The starting design was a nanobody modelled against an mRNA interferase toxin of the type II RelE/StbE family, from the Patescibacteria group. Every structure and binding effect described here was computed, and none was measured.

Target sequence: MRLYFTSHFRRVFKQRCRKNQKLKIKIDRQIDLFQNNISHQSLRVHKLKGERINESAFWIEGNLRIVFVKDKQDLILTDIITHDEY

Starting nanobody: QVKLEESGGGSVQAGGSLRLSCAASGHTDGIYFRGWFRQVPGKEREGVARIFIDIDIAWYADSVRDRFTISQDNAKNTVYLQMNSLKLEDTAIYYCTLVYEDQDPTDESNLVWGQGTQVTVSS

Folding the sequences together gives this model.
């Protein structure tokens, strides 16, 4: 599986991790786990509902999730959201 | 125009380590990812590792995961590939690469390539 990040994801990532090294470390770990085993229990991977039904998310910490789309051999990370933003 | 200069290749016994370096000069703004491909003679090039420059996040091929580490030094416009626990099957020509943010990264014709550096792992 190849990994890509949208421009939107990269902007949100930089905003959320500004002066928050602990969050960056946690995101790095969860992305590494996601790459190794997309079905790992700790990721809590699930499809989104409603208008975002073509998107999935995996858990980072607390209320934070990463939104992604799987396209054949590609994993495209598109957003970082809270559970309330579903 | 960007220039890529690889260094750090060579010969090592199985189980050993090498560190590859790739310095970029020229047009170094707006880079999406930098990375490494490798090629065994007679086979297709394969992606080894990528680092997404602006977020400092890495991707690894399954065959090298947990043995190789990609990193960057932005002050030197240089990326590194630390290769640990080397195996015979890691023997290849290693090419550093980059792609710009305004190009489709899934189209390999958009990658910029270095000249390659030989890595040879022997028993």
């Amino acid at each position: 599986m190849r990994l890509y990040f949208t421009s939107h994801f990269r902007r949100v990532f930089k905003q959320r991790c500004r002066k928050n090294q602990k969050l960056k470390i946690k995101i790095d770990r969860q992305i590494d786990l996601f790459q190794n085993n997309i079905s790992h229990q700790s990721l809590r991977v699930h499809k989104l509902k409603g208008e975002r039904i073509n998107e999935s998310a995996f858990w980072i910490e607390g209320n934070l999730r990463i939104v992604f789309v799987k396209d054949k051999q590609d994993l495209i990370l598109t957003d970082i959201i809270t559970h309330d933003e579903y | 125009q960007v220039k890529l200069e690889e260094s750090g290749g060579g010969s090592v016994q199985a189980g050993g380590s090498l560190r590859l370096s790739c310095a970029a000069s020229g047009h170094t703004d707006g880079i999406y990812f930098r990375g490494w491909f490798r090629q065994v003679p007679g086979k297709e090039r394969e992606g080894v590792a990528r680092i997404f420059i602006d977020i400092d996040i890495a991707w690894y091929a399954d065959s090298v995961r947990d043995r190789f580490t990609i990193s960057q030094d932005n002050a030197k416009n240089t990326v590194y590939l630390q290769m640990n626990s080397l195996k015979l099957e890691d023997t290849a020509i290693y090419y550093c690469t980059l792609v710009y943010e305004d190009q489709d990264p899934t189209d390999e014709s958009n990658l910029v390539w270095g000249q390659g550096t030989q890595v040879t792992v022997s028993s």

Residues are numbered sequentially along each chain, without an antibody numbering scheme. The nanobody sat against the target's N-terminal strand, Met1 to Phe5, and the helices beside it, with CDR2 providing much of the contact. Binder Phe52, Ile55 and Ile57 gathered around target Phe5, while binder Trp59 lay along the start of the strand. Binder Arg50 hydrogen-bonded to target Tyr4, although it also came close to the like charge of target Arg2. On the helical side, binder Asp54 and Glu101 met the target's positive charges, and framework Arg65 reached target Asn36.

Each variant carried one mutation and was compared with the template, meaning the best design up to that point. The starting design was the initial template.

The first mutation was Asp54→Arg in CDR2. The aspartate had packed against target Arg10 and formed salt bridges with both Arg10 and Lys14. This variant came out behind in the prediction, and no reliable binding pose emerged for it. Reversing the charge beside two basic helix residues probably exchanged attraction for repulsion.

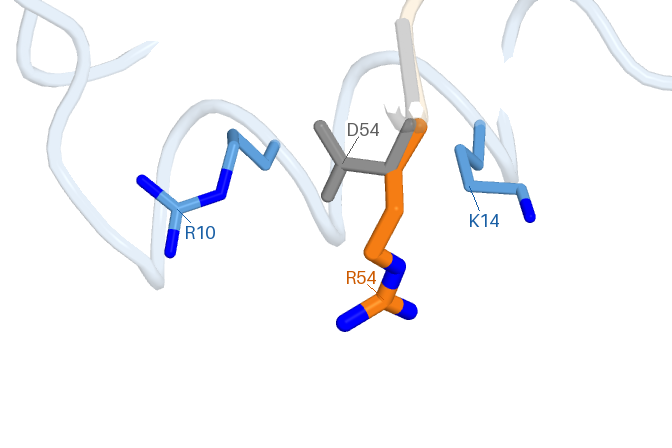
Asp54→Arg beside target Arg10 and Lys14, with the old side chain in gray, the new one in orange and the target's residues in blue. Dashes in these pictures mark polar contacts in a single prediction; the text follows the consensus of the predictions, so the two can differ.

Thr106→Asn altered a CDR3 residue that had rested against target Tyr4. The mutation was predicted to be damaging. The variant could not be placed with confidence, but asparagine lacks threonine's branched shape and methyl group, and may have been a poorer partner for an aromatic ring.

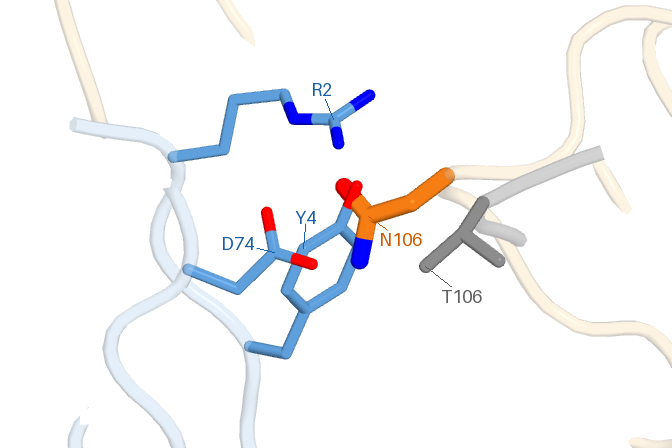
Thr106→Asn laid onto the template's pose, near target Arg2, Tyr4 and Asp74.

In CDR2, Ile57 had packed against target Phe5, Phe13 and Ile31, a hydrophobic cluster where strand and helices meet. With Ile57→Pro, the nanobody was expected to be a much weaker binder. Its pose was uncertain. Proline has less reach than isoleucine and restricts the backbone, so it could have both underfilled the site and distorted the loop.

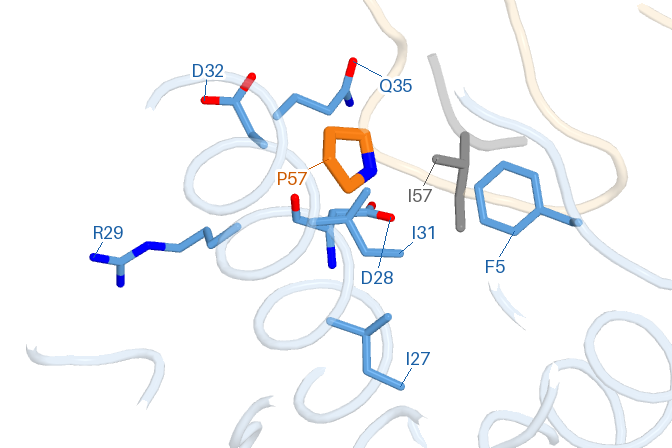
Ile57→Pro laid onto the template's pose, with target residues including Phe5, Ile31 and Gln35.

Phe52→Gln replaced the CDR2 ring that had lain against target Tyr4 and Phe5. The variant fell far behind in the prediction and gave no dependable pose. A flexible, polar amide was probably a poor substitute for a flat, nonpolar surface against these aromatic residues.

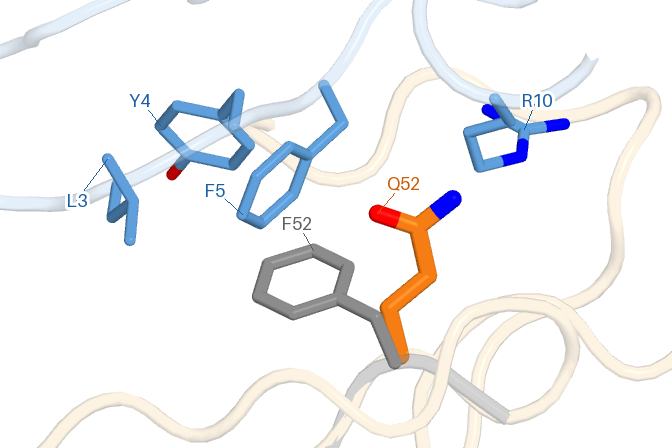
Phe52→Gln laid onto the template's pose, beside target Leu3, Tyr4, Phe5 and Arg10.

Asp54→Trp put a large aromatic side chain in place of the carboxylate paired with target Arg10 and Lys14. The predicted damage was severe, and the modelling did not settle on an arrangement of the complex. Tryptophan can stack against basic side chains, but any such benefit apparently failed to make up for the salt bridges, and its bulk may have crowded the helix.

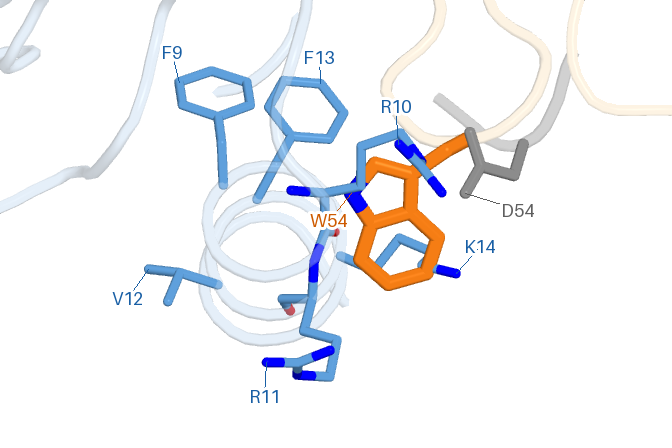
Asp54→Trp laid onto the template's pose, next to the target segment from Phe9 to Lys14.

The same salt-bridging aspartate was exchanged for a small, rigid residue in Asp54→Pro. This variant was expected to bind far more weakly than the template. It had no trustworthy pose to inspect. Proline offered no charge to target Arg10 or Lys14, and it may also have strained the turn of CDR2.

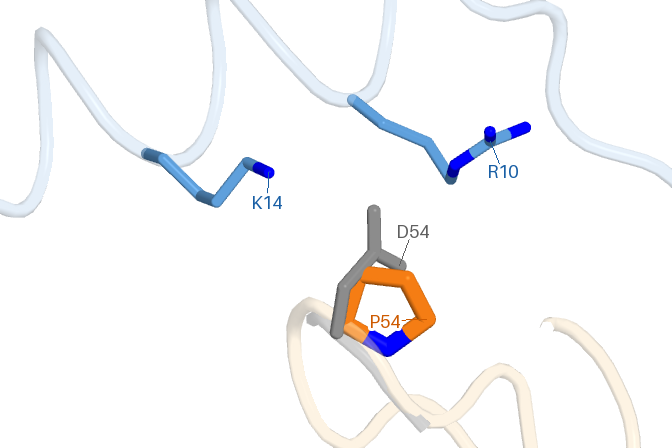
Asp54→Pro laid onto the template's pose, facing target Arg10 and Lys14.

The neighbouring binder residue, Ile55, had nestled against target Phe5, Arg10 and Phe13. Ile55→Leu kept its size and hydrophobicity while moving the branch one carbon farther from the backbone. The mutation was predicted to be highly damaging, and it left the binding mode unresolved. Because the two residues are isomers, the result suggested that this site depended on side-chain shape as well as nonpolar character.

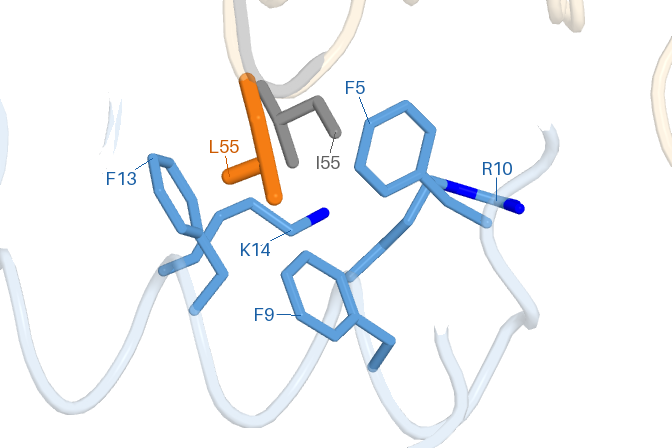
Ile55→Leu laid onto the template's pose, among target Phe5, Phe9, Arg10, Phe13 and Lys14.

Ala58→Thr enlarged a CDR2 residue whose contact was a hydrogen bond from its backbone to target Gln35. The mutation was predicted to be tolerated, with essentially no change, and the template was retained. Thr58 made the same hydrogen bond. A contact made by the main chain could plausibly survive a modest increase in side-chain size.

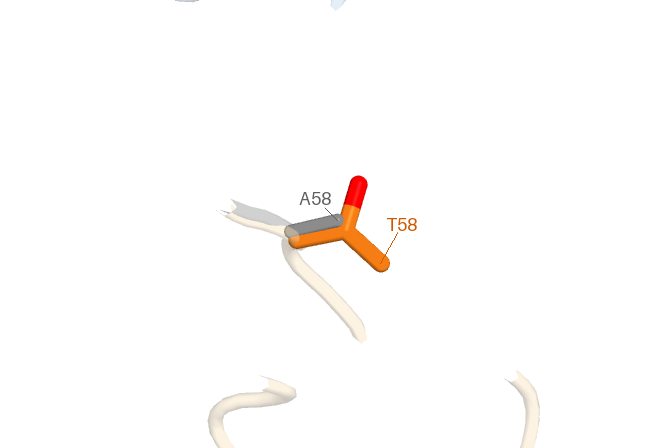
Ala58→Thr, with no target residue close enough to be drawn.

Ile55→Gly removed the whole side chain that had packed against target Phe5, Arg10 and Phe13. The prediction put this variant far behind the template, without a convincing pose. Glycine would have left that hydrophobic surface uncovered and made the loop more flexible, and either effect could have contributed.

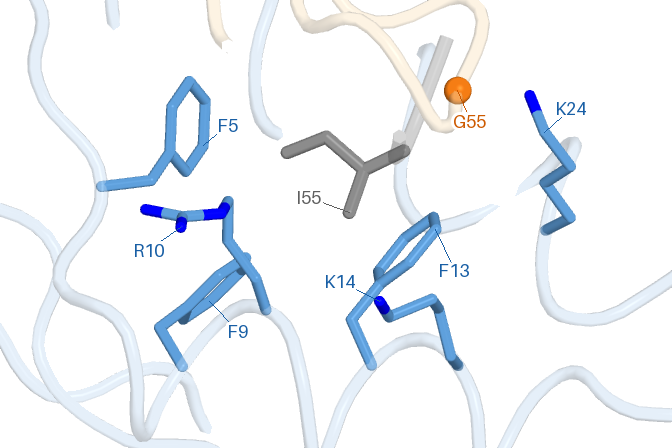
Ile55→Gly laid onto the template's pose, with target residues including Phe5, Arg10 and Phe13.

Ile55→Val preserved isoleucine's branching near the backbone but shortened its reach toward target Phe5, Arg10 and Phe13 by one carbon. A much weaker binder was expected. Here too the pose was unreliable. Taken with leucine and glycine, valine suggested that the site needed both the length and the branching of isoleucine.

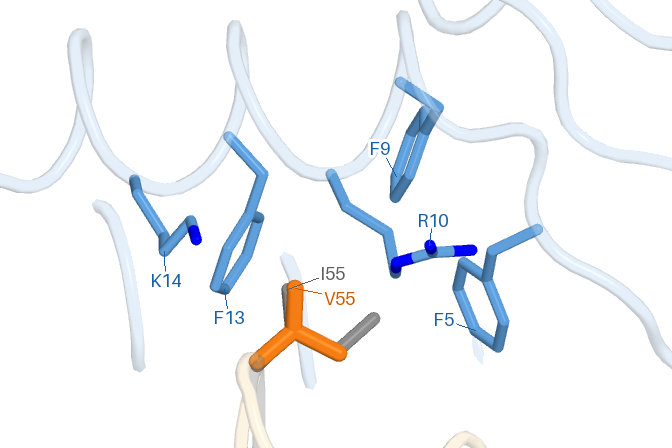
Ile55→Val among target Phe5, Phe9, Arg10, Phe13 and Lys14.

In CDR1, Gly30→Asn added a polar side chain at a position that had made no consistent contact with the target. The variant came out ahead in the prediction and became the template. Asn30 made no consistent contact either, so direct interactions did not explain the gain. Replacing glycine may have steadied the loop that carried binder Tyr32.

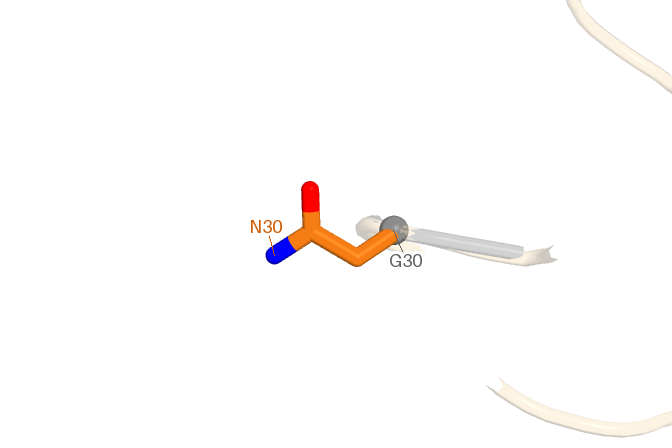
Gly30→Asn, with no target residue near enough to appear.

Asp104→Pro changed a CDR3 residue that had no lasting contact with the target. It was predicted to be advantageous and was carried forward alongside Asn30. Pro104 itself stayed out of regular contact, but binder Asp56 in CDR2 gained a backbone hydrogen bond to target Lys24. A proline directly before binder Pro105, which packed on target Tyr4, may have stiffened CDR3 in a useful shape, although the link to the new bond was unclear.

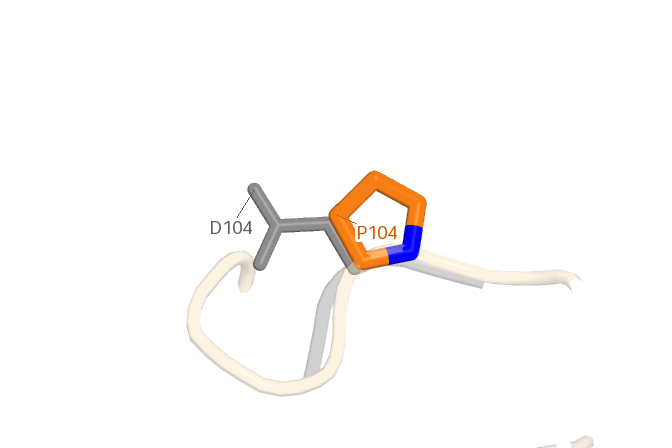
Asp104→Pro, with no target residue within drawing range.

On this template, Ala58→Tyr placed a large ring on the residue whose backbone bonded to target Gln35. The variant was expected to be a weaker binder. Tyr58 only grazed Gln35, and the hydrogen bond was gone. Elsewhere, binder Glu108 gained a salt bridge with target Arg2, while binder Glu101 lost its bridge with target Arg10. Since threonine had been tolerated, the greater bulk of tyrosine probably shifted the way the nanobody sat.

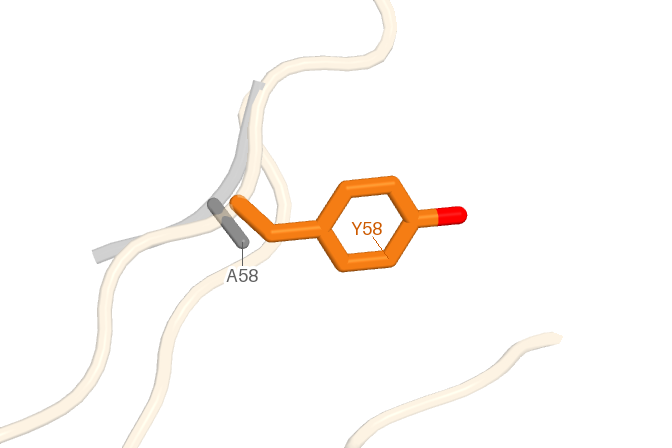
Ala58→Tyr, shown without target residues because none lies close enough.

Tyr32 in CDR1 had by this stage come to pack on target Tyr4 as well as Arg10, and it hydrogen-bonded to the backbone of target Phe5. Tyr32→Arg was predicted to be very damaging. No pose could be assigned with confidence. Arginine probably could not reproduce the combined placement of ring and hydroxyl, and it would have brought a positive charge close to target Arg10.

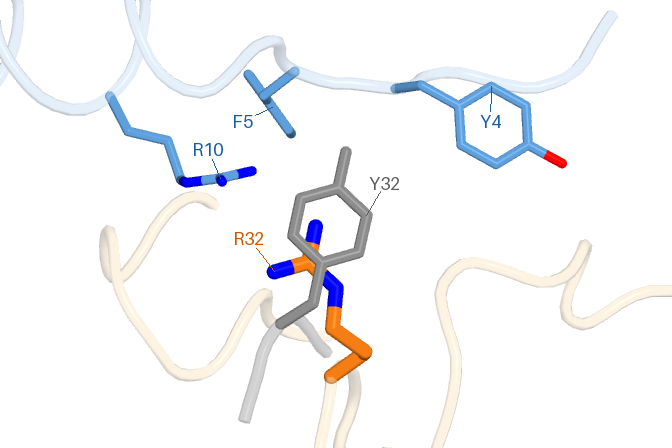
Tyr32→Arg beside target Tyr4, Phe5 and Arg10.

Asp54→Asn kept nearly the shape of the residue bridging to target Arg10 and Lys14, but made it neutral. The variant came out far behind in the prediction, with its pose undetermined. This was the clearest sign that the negative charge itself mattered, a feature missing from every replacement tried here. The contacts did not explain why arginine, on the earlier template, had cost less than the neutral residues.

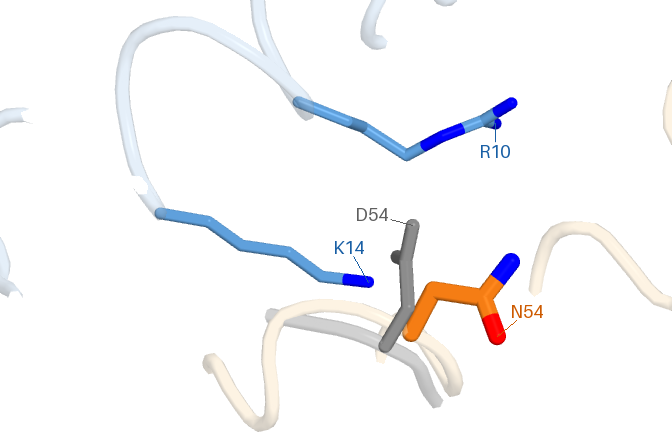
Asp54→Asn facing target Arg10 and Lys14.

Glu101→Tyr replaced the CDR3 carboxylate that had formed a salt bridge with target Arg10. Predicted binding was much weaker, and the complex had no well-defined pose. The likely cost was the loss of a counter-charge for Arg10, though this one substitution could not separate that from the difficulty of accommodating a ring.

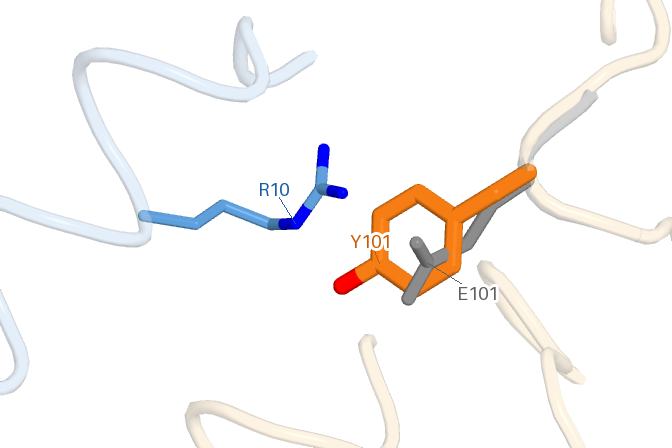
Glu101→Tyr laid onto the template's pose, near target Arg10.

Ile55→Val was then made in the template carrying Asn30 and Pro104, where the isoleucine still touched target Phe5, Arg10 and Phe13. Once again the mutation was predicted to be severely damaging. This time the contacts could be read: Val55 still packed on Arg10 and Phe13 but no longer reached Phe5, and binder Tyr32 lost its packing on target Tyr4. The missing carbon thus seemed to loosen the hold on the target's strand, even beyond the mutated position.

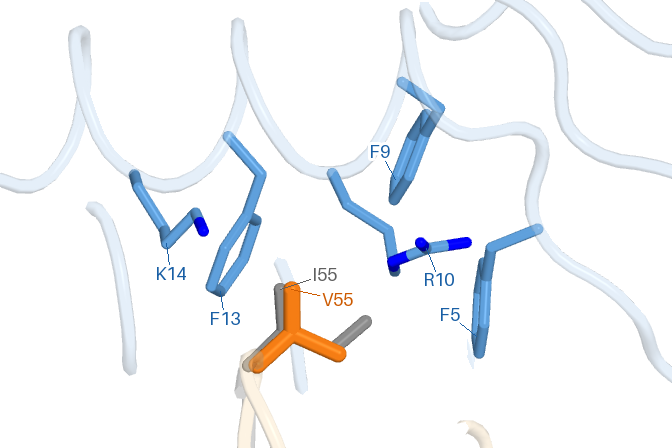
Ile55→Val in the later template, among target Phe5, Phe9, Arg10, Phe13 and Lys14.

Tyr32→Trp kept an aromatic residue where tyrosine had touched target Tyr4 and Arg10 and bonded to the backbone of Phe5. The result was expected to be a far weaker binder, and its placement on the target was doubtful. Tryptophan is wider and carries its hydrogen-bond donor in a different place. Together with the arginine variant, this pointed to a need for the particular geometry of tyrosine.

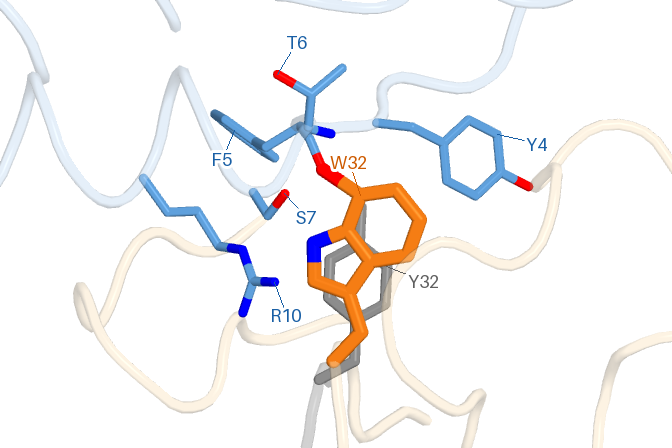
Tyr32→Trp near target Tyr4, Phe5, Thr6, Ser7 and Arg10.

Val99→Ala trimmed a residue at the base of CDR3 that had not regularly touched the target. The variant came out ahead in the prediction and replaced the template. Ala99 also made no steady contact. Binder Arg65, however, now packed on target Gln35 and hydrogen-bonded to it, while binder Asp56 lost its bond to target Lys24. The smaller side chain may have let the loops settle differently and slightly changed the nanobody's angle of approach.

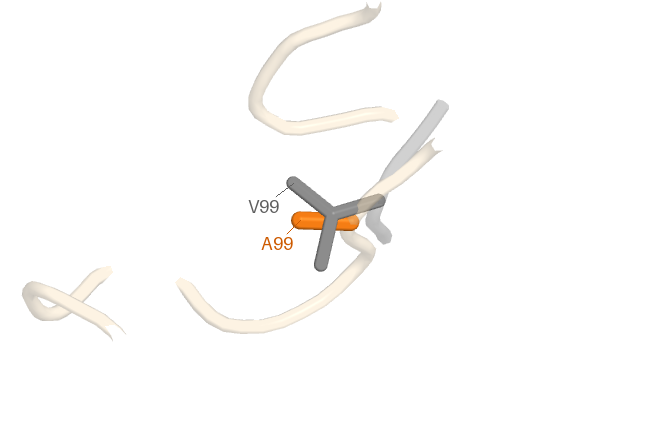
Val99→Ala, with no target residue close enough to show.

The best design overall combined Gly30→Asn, Asp104→Pro and Val99→Ala. It was expected to be a much stronger binder than the starting nanobody, although its interface was predicted with only moderate confidence.

Final nanobody: QVKLEESGGGSVQAGGSLRLSCAASGHTDNIYFRGWFRQVPGKEREGVARIFIDIDIAWYADSVRDRFTISQDNAKNTVYLQMNSLKLEDTAIYYCTLAYEDQPPTDESNLVWGQGTQVTVSS

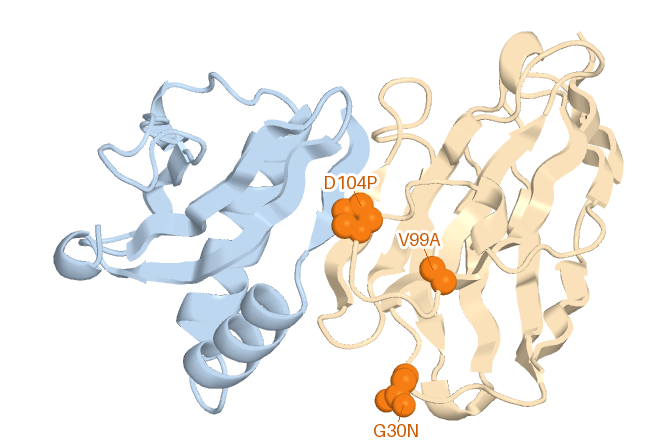
The whole final complex, with the target in pale blue, the binder in pale orange and the side chains that differ from the start as orange spheres.

For this target, the predictions favored a closely fitted hydrophobic surface over target Tyr4, Phe5, Phe13 and Ile31. The binder supplied it with an aromatic ring at position 52 and isoleucines at 55 and 57, and at 55 even leucine and valine were poor substitutes. Position 32 favored tyrosine, which could pack against the target while bonding to its strand backbone. Binder Phe33, Arg50 and Pro105 also contacted target Tyr4 in the final model, with Trp59 on the start of the strand and Arg65 on Gln35 and Asn36, but none of these binder positions was varied.

The basic patch of target Arg10 and Lys14 favored a negative charge, above all aspartate at binder position 54. Glu101 and Thr106 were also preferred to the single alternative tried at each, although neither was a steady contact in the final model. Position 58 favored a small residue that preserved its backbone bond to target Gln35.

The changes to avoid, according to the predictions, were removing the acidic partners of Arg10, putting proline or a polar residue into the hydrophobic contacts of CDR2, and adding a large side chain at 58. All the predicted gains came from loop positions without steady target contact, which favored keeping the contact residues intact and adjusting the loops that held them.